The starting design is a 69-residue minibinder against a YigZ family protein from Lactobacillaceae.

Target: MQTHYIALAQNGTHELIIKKSRFICYLQRLQTEAEAVAVIDQIKKSERKANHHCHAYLLGDDDAIQHASDDGEPSGTAGVPMLDVLKRQHLHNTIAVTTRYFGGIKLGAGGLIRAYTNSVAQGITALGLVQGELRQELTISLDYAQQGRFEYFLQQQNLTIVTTDYGVKINLTILVPEADLTATQQKIIDFLAGQTQLKPGQQRYLETPYTPGTSD

Starting binder: MKKSLEEQAREIVKYRKKLYKNVDISPKDLFDFFKYILKELFPELPKEIIIKVLKEQYTKEELEEIFSQ

Predicted starting complex, target first:
């Protein structure tokens, strides 16, 4: 099971204008190749007067499916540059479609590579990224009198509450990194002076904002 | 000892090409992309040297496909 991934925070478009040409990049998370085909077809229909609808997509945790198309641009100037951005950003299960309206000024091969590269890169920046990390659910029982103090404690530990259930006792469910589970349980037992029941649940991904750091 | 520009270009192509293992894209598209990248990064290298460096990273079968157009 994959423990960490990077993904788009949201789907959307971004427009870049270079020498009067418009480059409109649509970025979306993917689950299937059928979705990729549908996205490409829809954009070709909605932007039918555009000169080019170049695309790149990655699908599968190991990028088992990788596609790129120049859609009439010179060989190696559009689809591959777009795919290169997705791969270098580790942006799996994602499609980019850049629609170009020619503005009358030729850019040359280098200019096209930079334009298509930037259309995807700036689109990613505008839409934002999240990182997904595998977490263990942990349900904690406590008395109502302890709620405020305990929730503050969880905040100070950077532990996210995903569910609060009110019954005879309060049941809080938090997400804990698996490597920290034992230590976190002990801290909670200590804080509540042993007056708690802890119940591990299912694993799920927690998505949090991701800012690309310096990479090699 | 300082690496030559040719050797630096060779290392860049080798590293980047590994990122495209098992892709469903035209070998020519990928080759031409790397050619443009090397031209931009190493403007002092003759075109013939850039092409030589690139060819070293491809099989004969791939090269036949790339240059058969």

Two binder helices and their connecting loop form the interface. On the first helix, Arg16 and Tyr20 engage the target's Asp84. In the loop, Asp24 pairs backbones with the target's strand at Gln66. On the second helix, Phe33 covers the target's Val80 and Pro81, Tyr36 touches its Ile113, and Glu40 forms a salt bridge with its Arg114.

All structures and effects here are inferred from computer modelling, not measured. Each variant is made from the current lead, the best design so far, and replaces it only by improving on it.

## Variant 1

Changing aspartate 29 to arginine, tyrosine 36 to phenylalanine and glutamate 40 to lysine is predicted to reduce binding. No reliable placement emerges. Lys40 would put a positive charge beside the target's Arg114, but any of the three could be responsible.

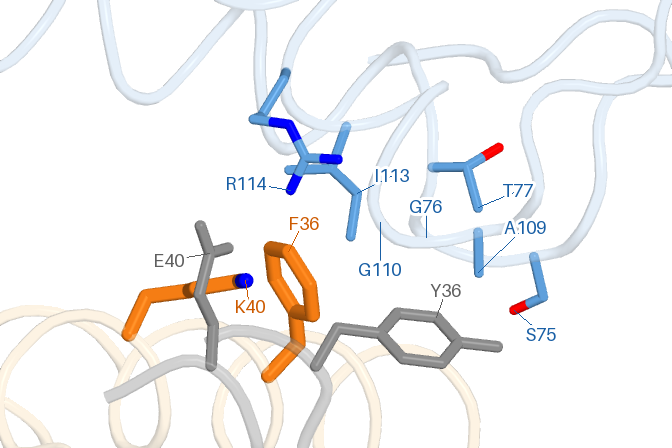
Tyrosine 36 to phenylalanine and glutamate 40 to lysine near target Ile113 and Arg114, with old side chains gray, new ones orange and target residues blue. The close-ups each come from a single predicted structure, whose polar contacts are dashed; the description keeps to bonds found in a majority of the models.

## Variant 2

Once tyrosine 20 to arginine and glutamate 40 to tyrosine are introduced, the modelled interaction weakens. The binder's position becomes uncertain. Plausibly, arginine sits poorly beside the target's Lys87, or the salt bridge to its Arg114 is missed.

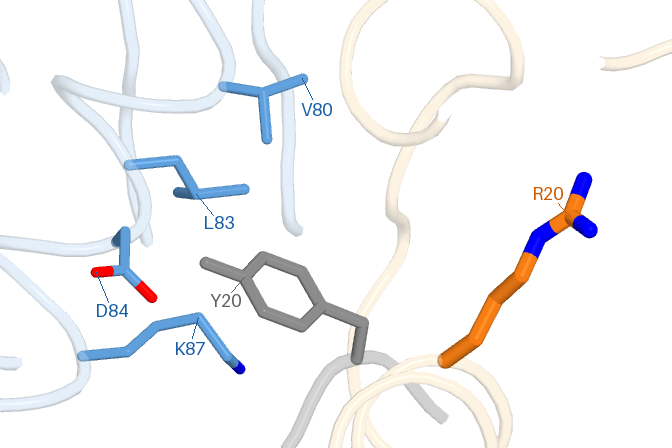
Tyrosine 20 to arginine, overlaid on the earlier pose, near target Leu83, Asp84 and Lys87.

## Variant 3

Changing isoleucine 25 to serine tightens the predicted hold, giving a new lead. Isoleucine packs against the target's Ala68 and Leu83, whereas serine only grazes Ala68 and Val80. However, binder Asp24 gains a backbone hydrogen bond to Ala68, Val23 reaches Leu83 as Tyr20 leaves it, and Leu30 meets Val80. A smaller side chain apparently lets the loop settle against the strand.

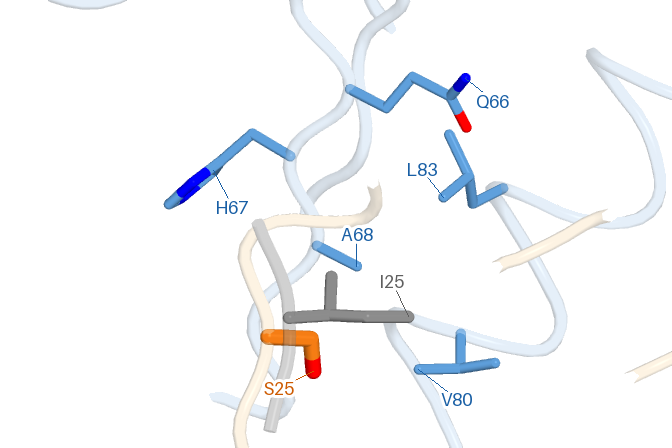
Isoleucine 25 to serine near target Ala68, Val80 and Leu83.

## Variant 4

For tyrosine 20 to phenylalanine with phenylalanine 33 to tyrosine, the prediction is a large gain in affinity, and both are kept. Phe20 gives up a hydrogen bond to the target's Asp84 but adds packing against its Val80 and Leu83. Tyr33 supplies its own bond to Asp84 and reaches the target's Ile113. The hydroxyl effectively moves between rings, perhaps freeing one for a nonpolar patch.

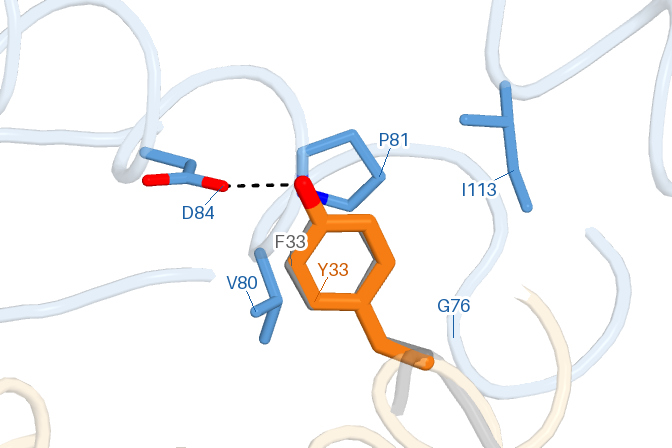
Phenylalanine 33 to tyrosine near target Pro81, Asp84 and Ile113.

## Variant 5

By the model's reckoning, phenylalanine 20 to tyrosine with aspartate 29 to isoleucine makes a much weaker binder. Tyr20 bonds to the target's Asp84 again but leaves its Val80 and Leu83. Ile29 loses aspartate's hydrogen bonds to the target's Ser75, and the backbone link to its Ala68 also goes. Either substitution could be costly.

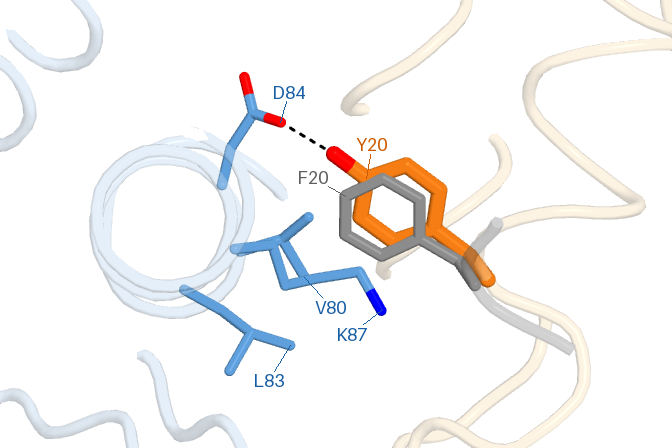
Phenylalanine 20 to tyrosine near target Val80, Leu83 and Asp84.

## Variant 6

The computed effect of valine 13 to alanine and aspartate 29 to serine is an improvement, so both carry forward. Asp29 sits near the target's like-charged Asp70, while Ser29 hydrogen-bonds to it. Binder Ser25 also gains a bond to the target's Ala68 backbone. Relieved repulsion is a likely explanation, though position 13 could contribute despite making no lasting contact.

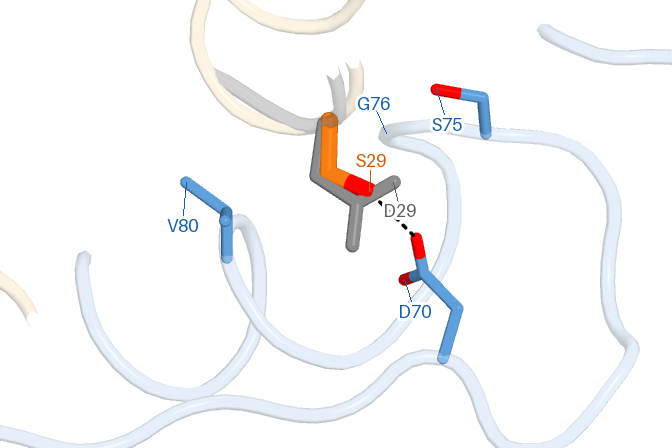
Aspartate 29 to serine near target Asp70 and Ser75.

## Variant 7

With phenylalanine 20 to valine and aspartate 24 to serine, the predicted interaction weakens sharply. Of the ring's four target partners, valine retains only Lys87, presumably for lack of reach. Ser24 still pairs with the target's Gln66 backbone, but no longer with Ala68.

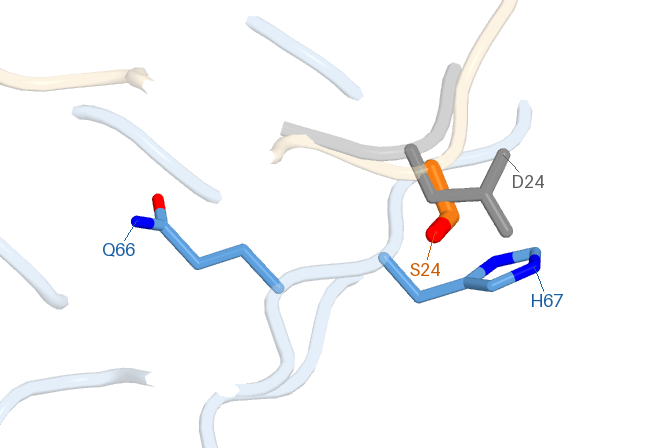
Aspartate 24 to serine beside target Gln66 and His67.

## Variant 8

Changing proline 27 to valine leaves the modelled hold far looser. The binder finds no dependable position, which contacts cannot explain because Pro27 has no steady target partner. Proline's rigidity may help shape the start of the second helix.

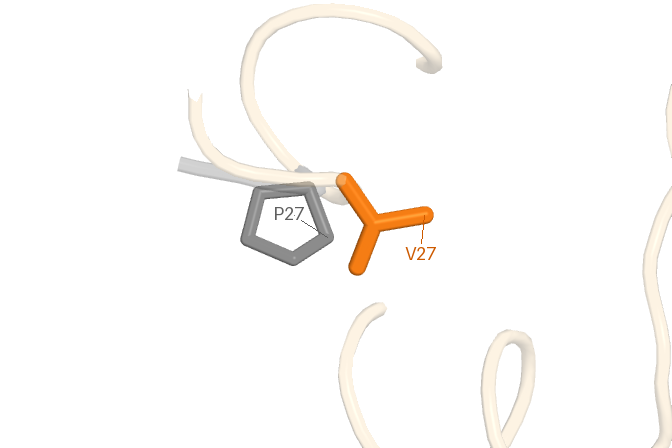
Proline 27 to valine, overlaid on the earlier pose, with no target residue close enough to draw.

## Variant 9

Phenylalanine 20 to tryptophan, aspartate 32 to glutamine and tyrosine 33 to aspartate bring a large predicted loss of affinity. No convincing complex forms. Asp33 would replace a ring with a negative charge beside the target's Asp84, while Trp20 may be too bulky.

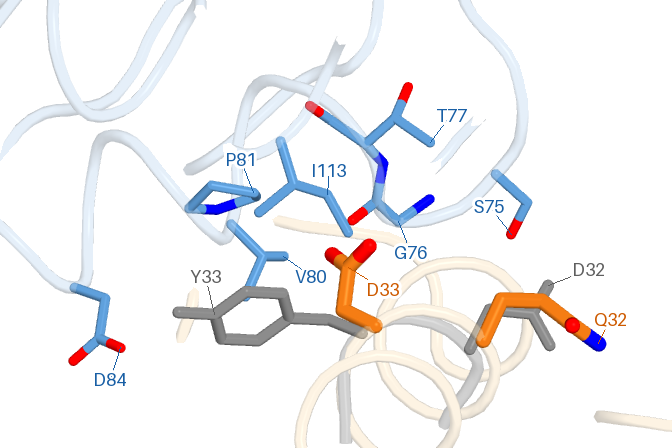
Tyrosine 33 to aspartate and aspartate 32 to glutamine, overlaid on the earlier pose, near target Ser75 and Asp84.

## Variant 10

The variant with serine 25 to tryptophan and serine 29 to asparagine is expected to bind far more weakly. Its placement is unresolved. Both serines fit against the target, at Ala68 and Asp70 respectively, so larger replacements may crowd the interface.

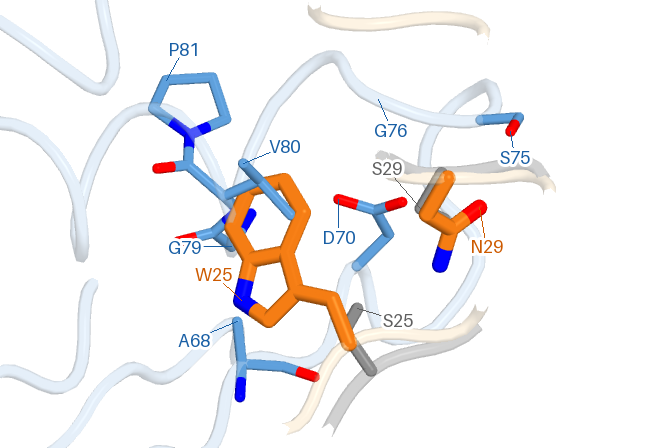
Serine 25 to tryptophan and serine 29 to asparagine, overlaid on the earlier pose, near target Ala68 and Asp70.

## Variant 11

The effect of phenylalanine 20 to valine, valine 23 to leucine and tyrosine 33 to glutamate is a steep reduction in predicted binding. The model cannot place this binder reliably. Both rings covering the target's Val80 are gone, and Glu33 could repel its Asp84.

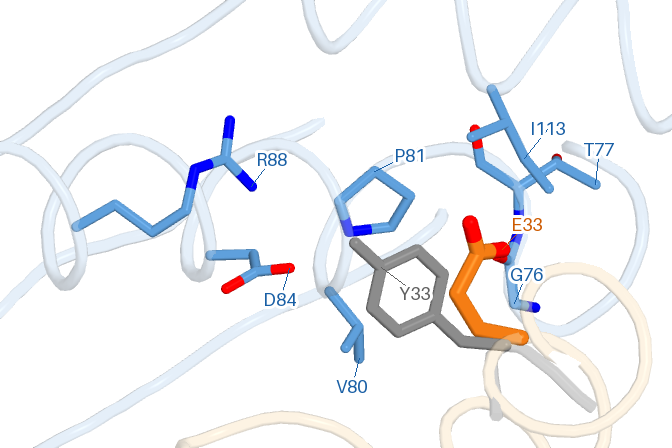
Tyrosine 33 to glutamate, overlaid on the earlier pose, near target Val80 and Asp84.

## Variant 12

Once phenylalanine 20 becomes histidine and tyrosine 33 becomes phenylalanine, the computed interaction weakens greatly. No clear arrangement remains. Histidine's polar ring may suit the target's Val80 and Leu83 poorly, and Phe33 cannot hydrogen-bond to its Asp84 through the side chain.

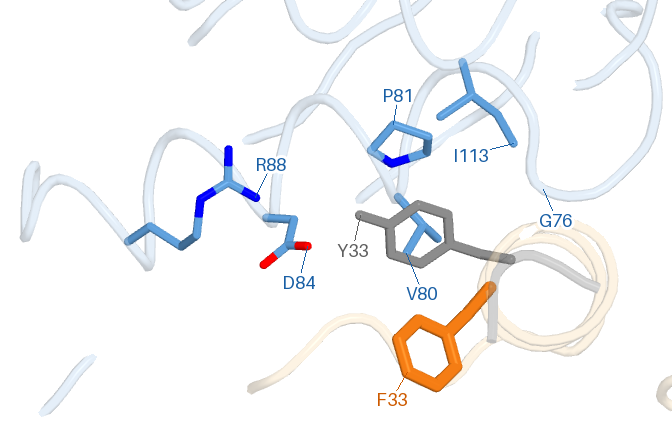
Tyrosine 33 to phenylalanine, overlaid on the earlier pose, near target Pro81 and Asp84.

## Variant 13

Changing arginine 16 to alanine and serine 25 to aspartate greatly loosens the predicted hold. The docking becomes unreliable. Alanine cannot keep the salt bridge to the target's Asp84, and Asp25 might bury a charge against its Ala68.

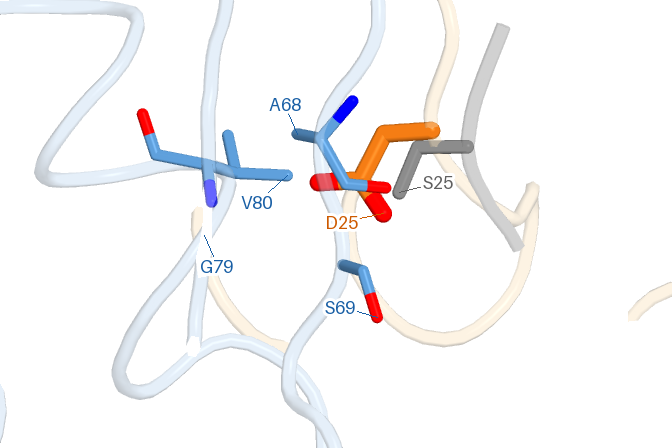
Serine 25 to aspartate, overlaid on the earlier pose, near target Ala68 and Val80.

## Variant 14

For serine 29 to arginine, the model predicts a large loss of affinity. Arginine forms a salt bridge with the target's Asp70, but serine's link to its Ser75 disappears, as does the backbone bond from binder Asp24 to target Ala68. The long side chain probably disturbs the loop's seating by more than the charge pair repays.

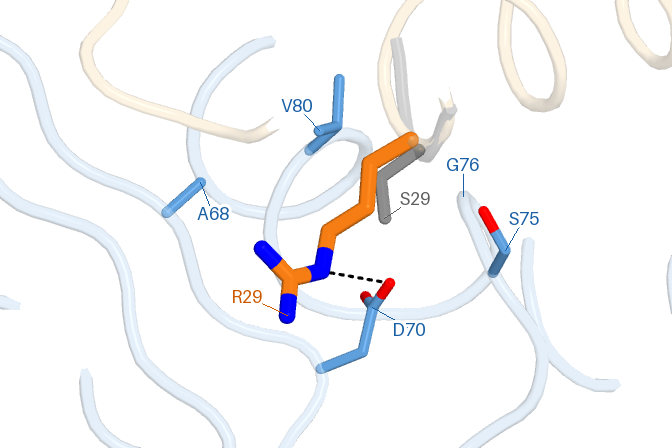
Serine 29 to arginine near target Ala68, Asp70 and Ser75.

## Variant 15

By the model's reckoning, tyrosine 33 to phenylalanine alone gives a weaker binder. The ring packs against the same target residues, losing only the hydrogen bond to Asp84. This clean comparison suggests that the hydroxyl itself contributes.

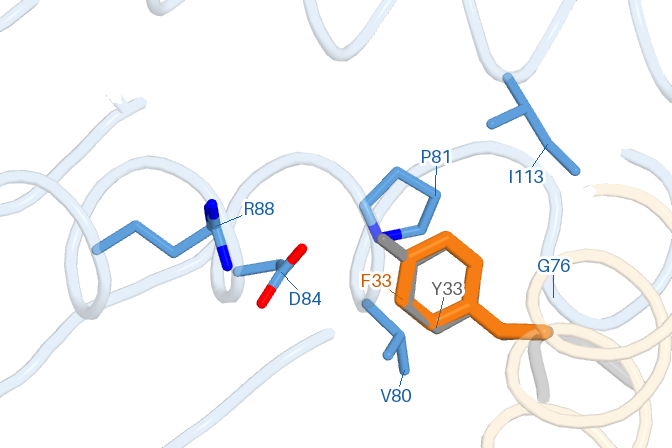
Tyrosine 33 to phenylalanine near target Val80, Asp84 and Ile113.

## Variant 16

The expected effect of leucine 19 to isoleucine and phenylalanine 20 to glutamine is a large reduction in binding. No trustworthy placement results. Polar glutamine seems a poor cover for the target's Val80 and Leu83, though isoleucine could also disturb the contact with its Lys87.

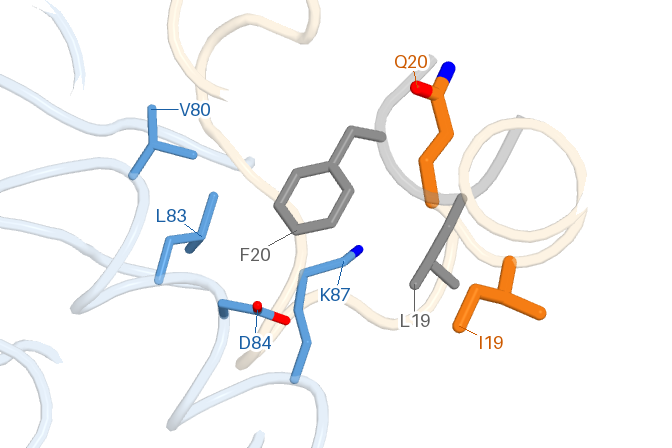
Phenylalanine 20 to glutamine and leucine 19 to isoleucine, overlaid on the earlier pose, near target Leu83 and Lys87.

## Variant 17

Once arginine 16 to tyrosine, leucine 19 to lysine and aspartate 32 to asparagine are introduced, the predicted interaction strengthens, and all three are kept. Tyr16 only brushes the target's Asp84, but Lys19 takes over the salt bridge while preserving leucine's contacts with its Lys87. Asn32 bonds to the target's Ser75 backbone, and binder Ser29 shifts its bond from Ser75 to the Gly76 backbone. Individual contributions cannot be separated.

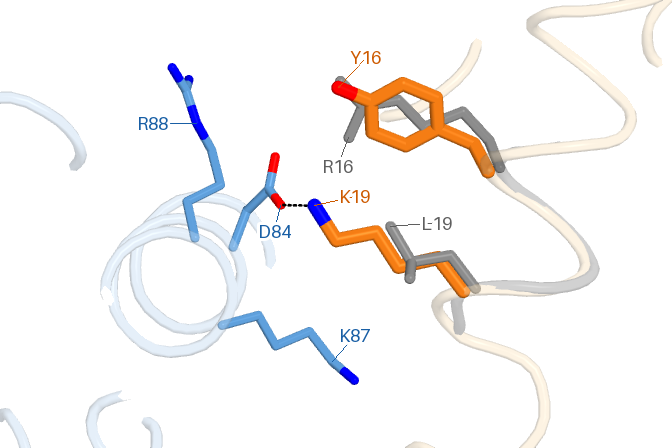
Leucine 19 to lysine and arginine 16 to tyrosine near target Asp84, Lys87 and Arg88.

## What the predictions favor

Variant 17 is the best design overall, with a confidently modelled interface and far stronger predicted binding than the start.

Final binder: MKKSLEEQAREIAKYYKKKFKNVDSSPKSLFNYFKYILKELFPELPKEIIIKVLKEQYTKEELEEIFSQ

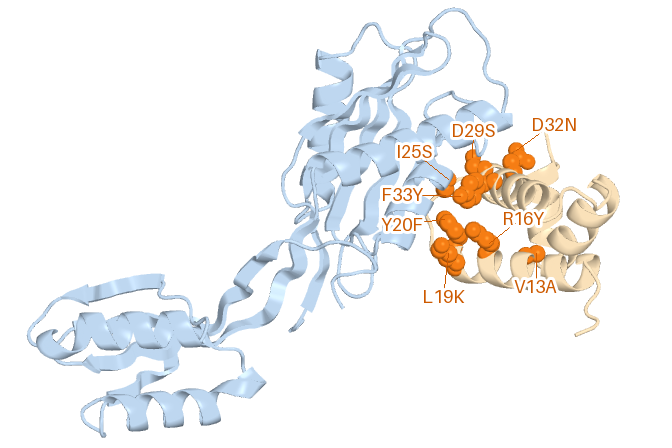
The final complex, with the target pale blue, the binder pale orange and side chains that differ from the start as orange spheres.

The predictions favor two aromatic rings on the target's helix: Phe20 over Val80 and Leu83, and Tyr33 over Pro81 with its hydroxyl bonded to Asp84. A positive side chain, from binder position 16 or 19, also meets Asp84 in every lead. Every variant replacing Phe20 fares much worse, though always alongside other substitutions.

Along the target's strand and loop, the model prefers small, polar serines at binder positions 25 and 29, with Asp24 pairing backbones with the target's Gln66 and Ala68. Binder Asn32 meets the target's Ser75, and Tyr36 covers its Gly110 and Ile113.

The predictions argue for keeping Pro27 and avoiding bulk at 25 and 29 or an acid at 33. A new salt bridge is unlikely to help if it costs the backbone pairing.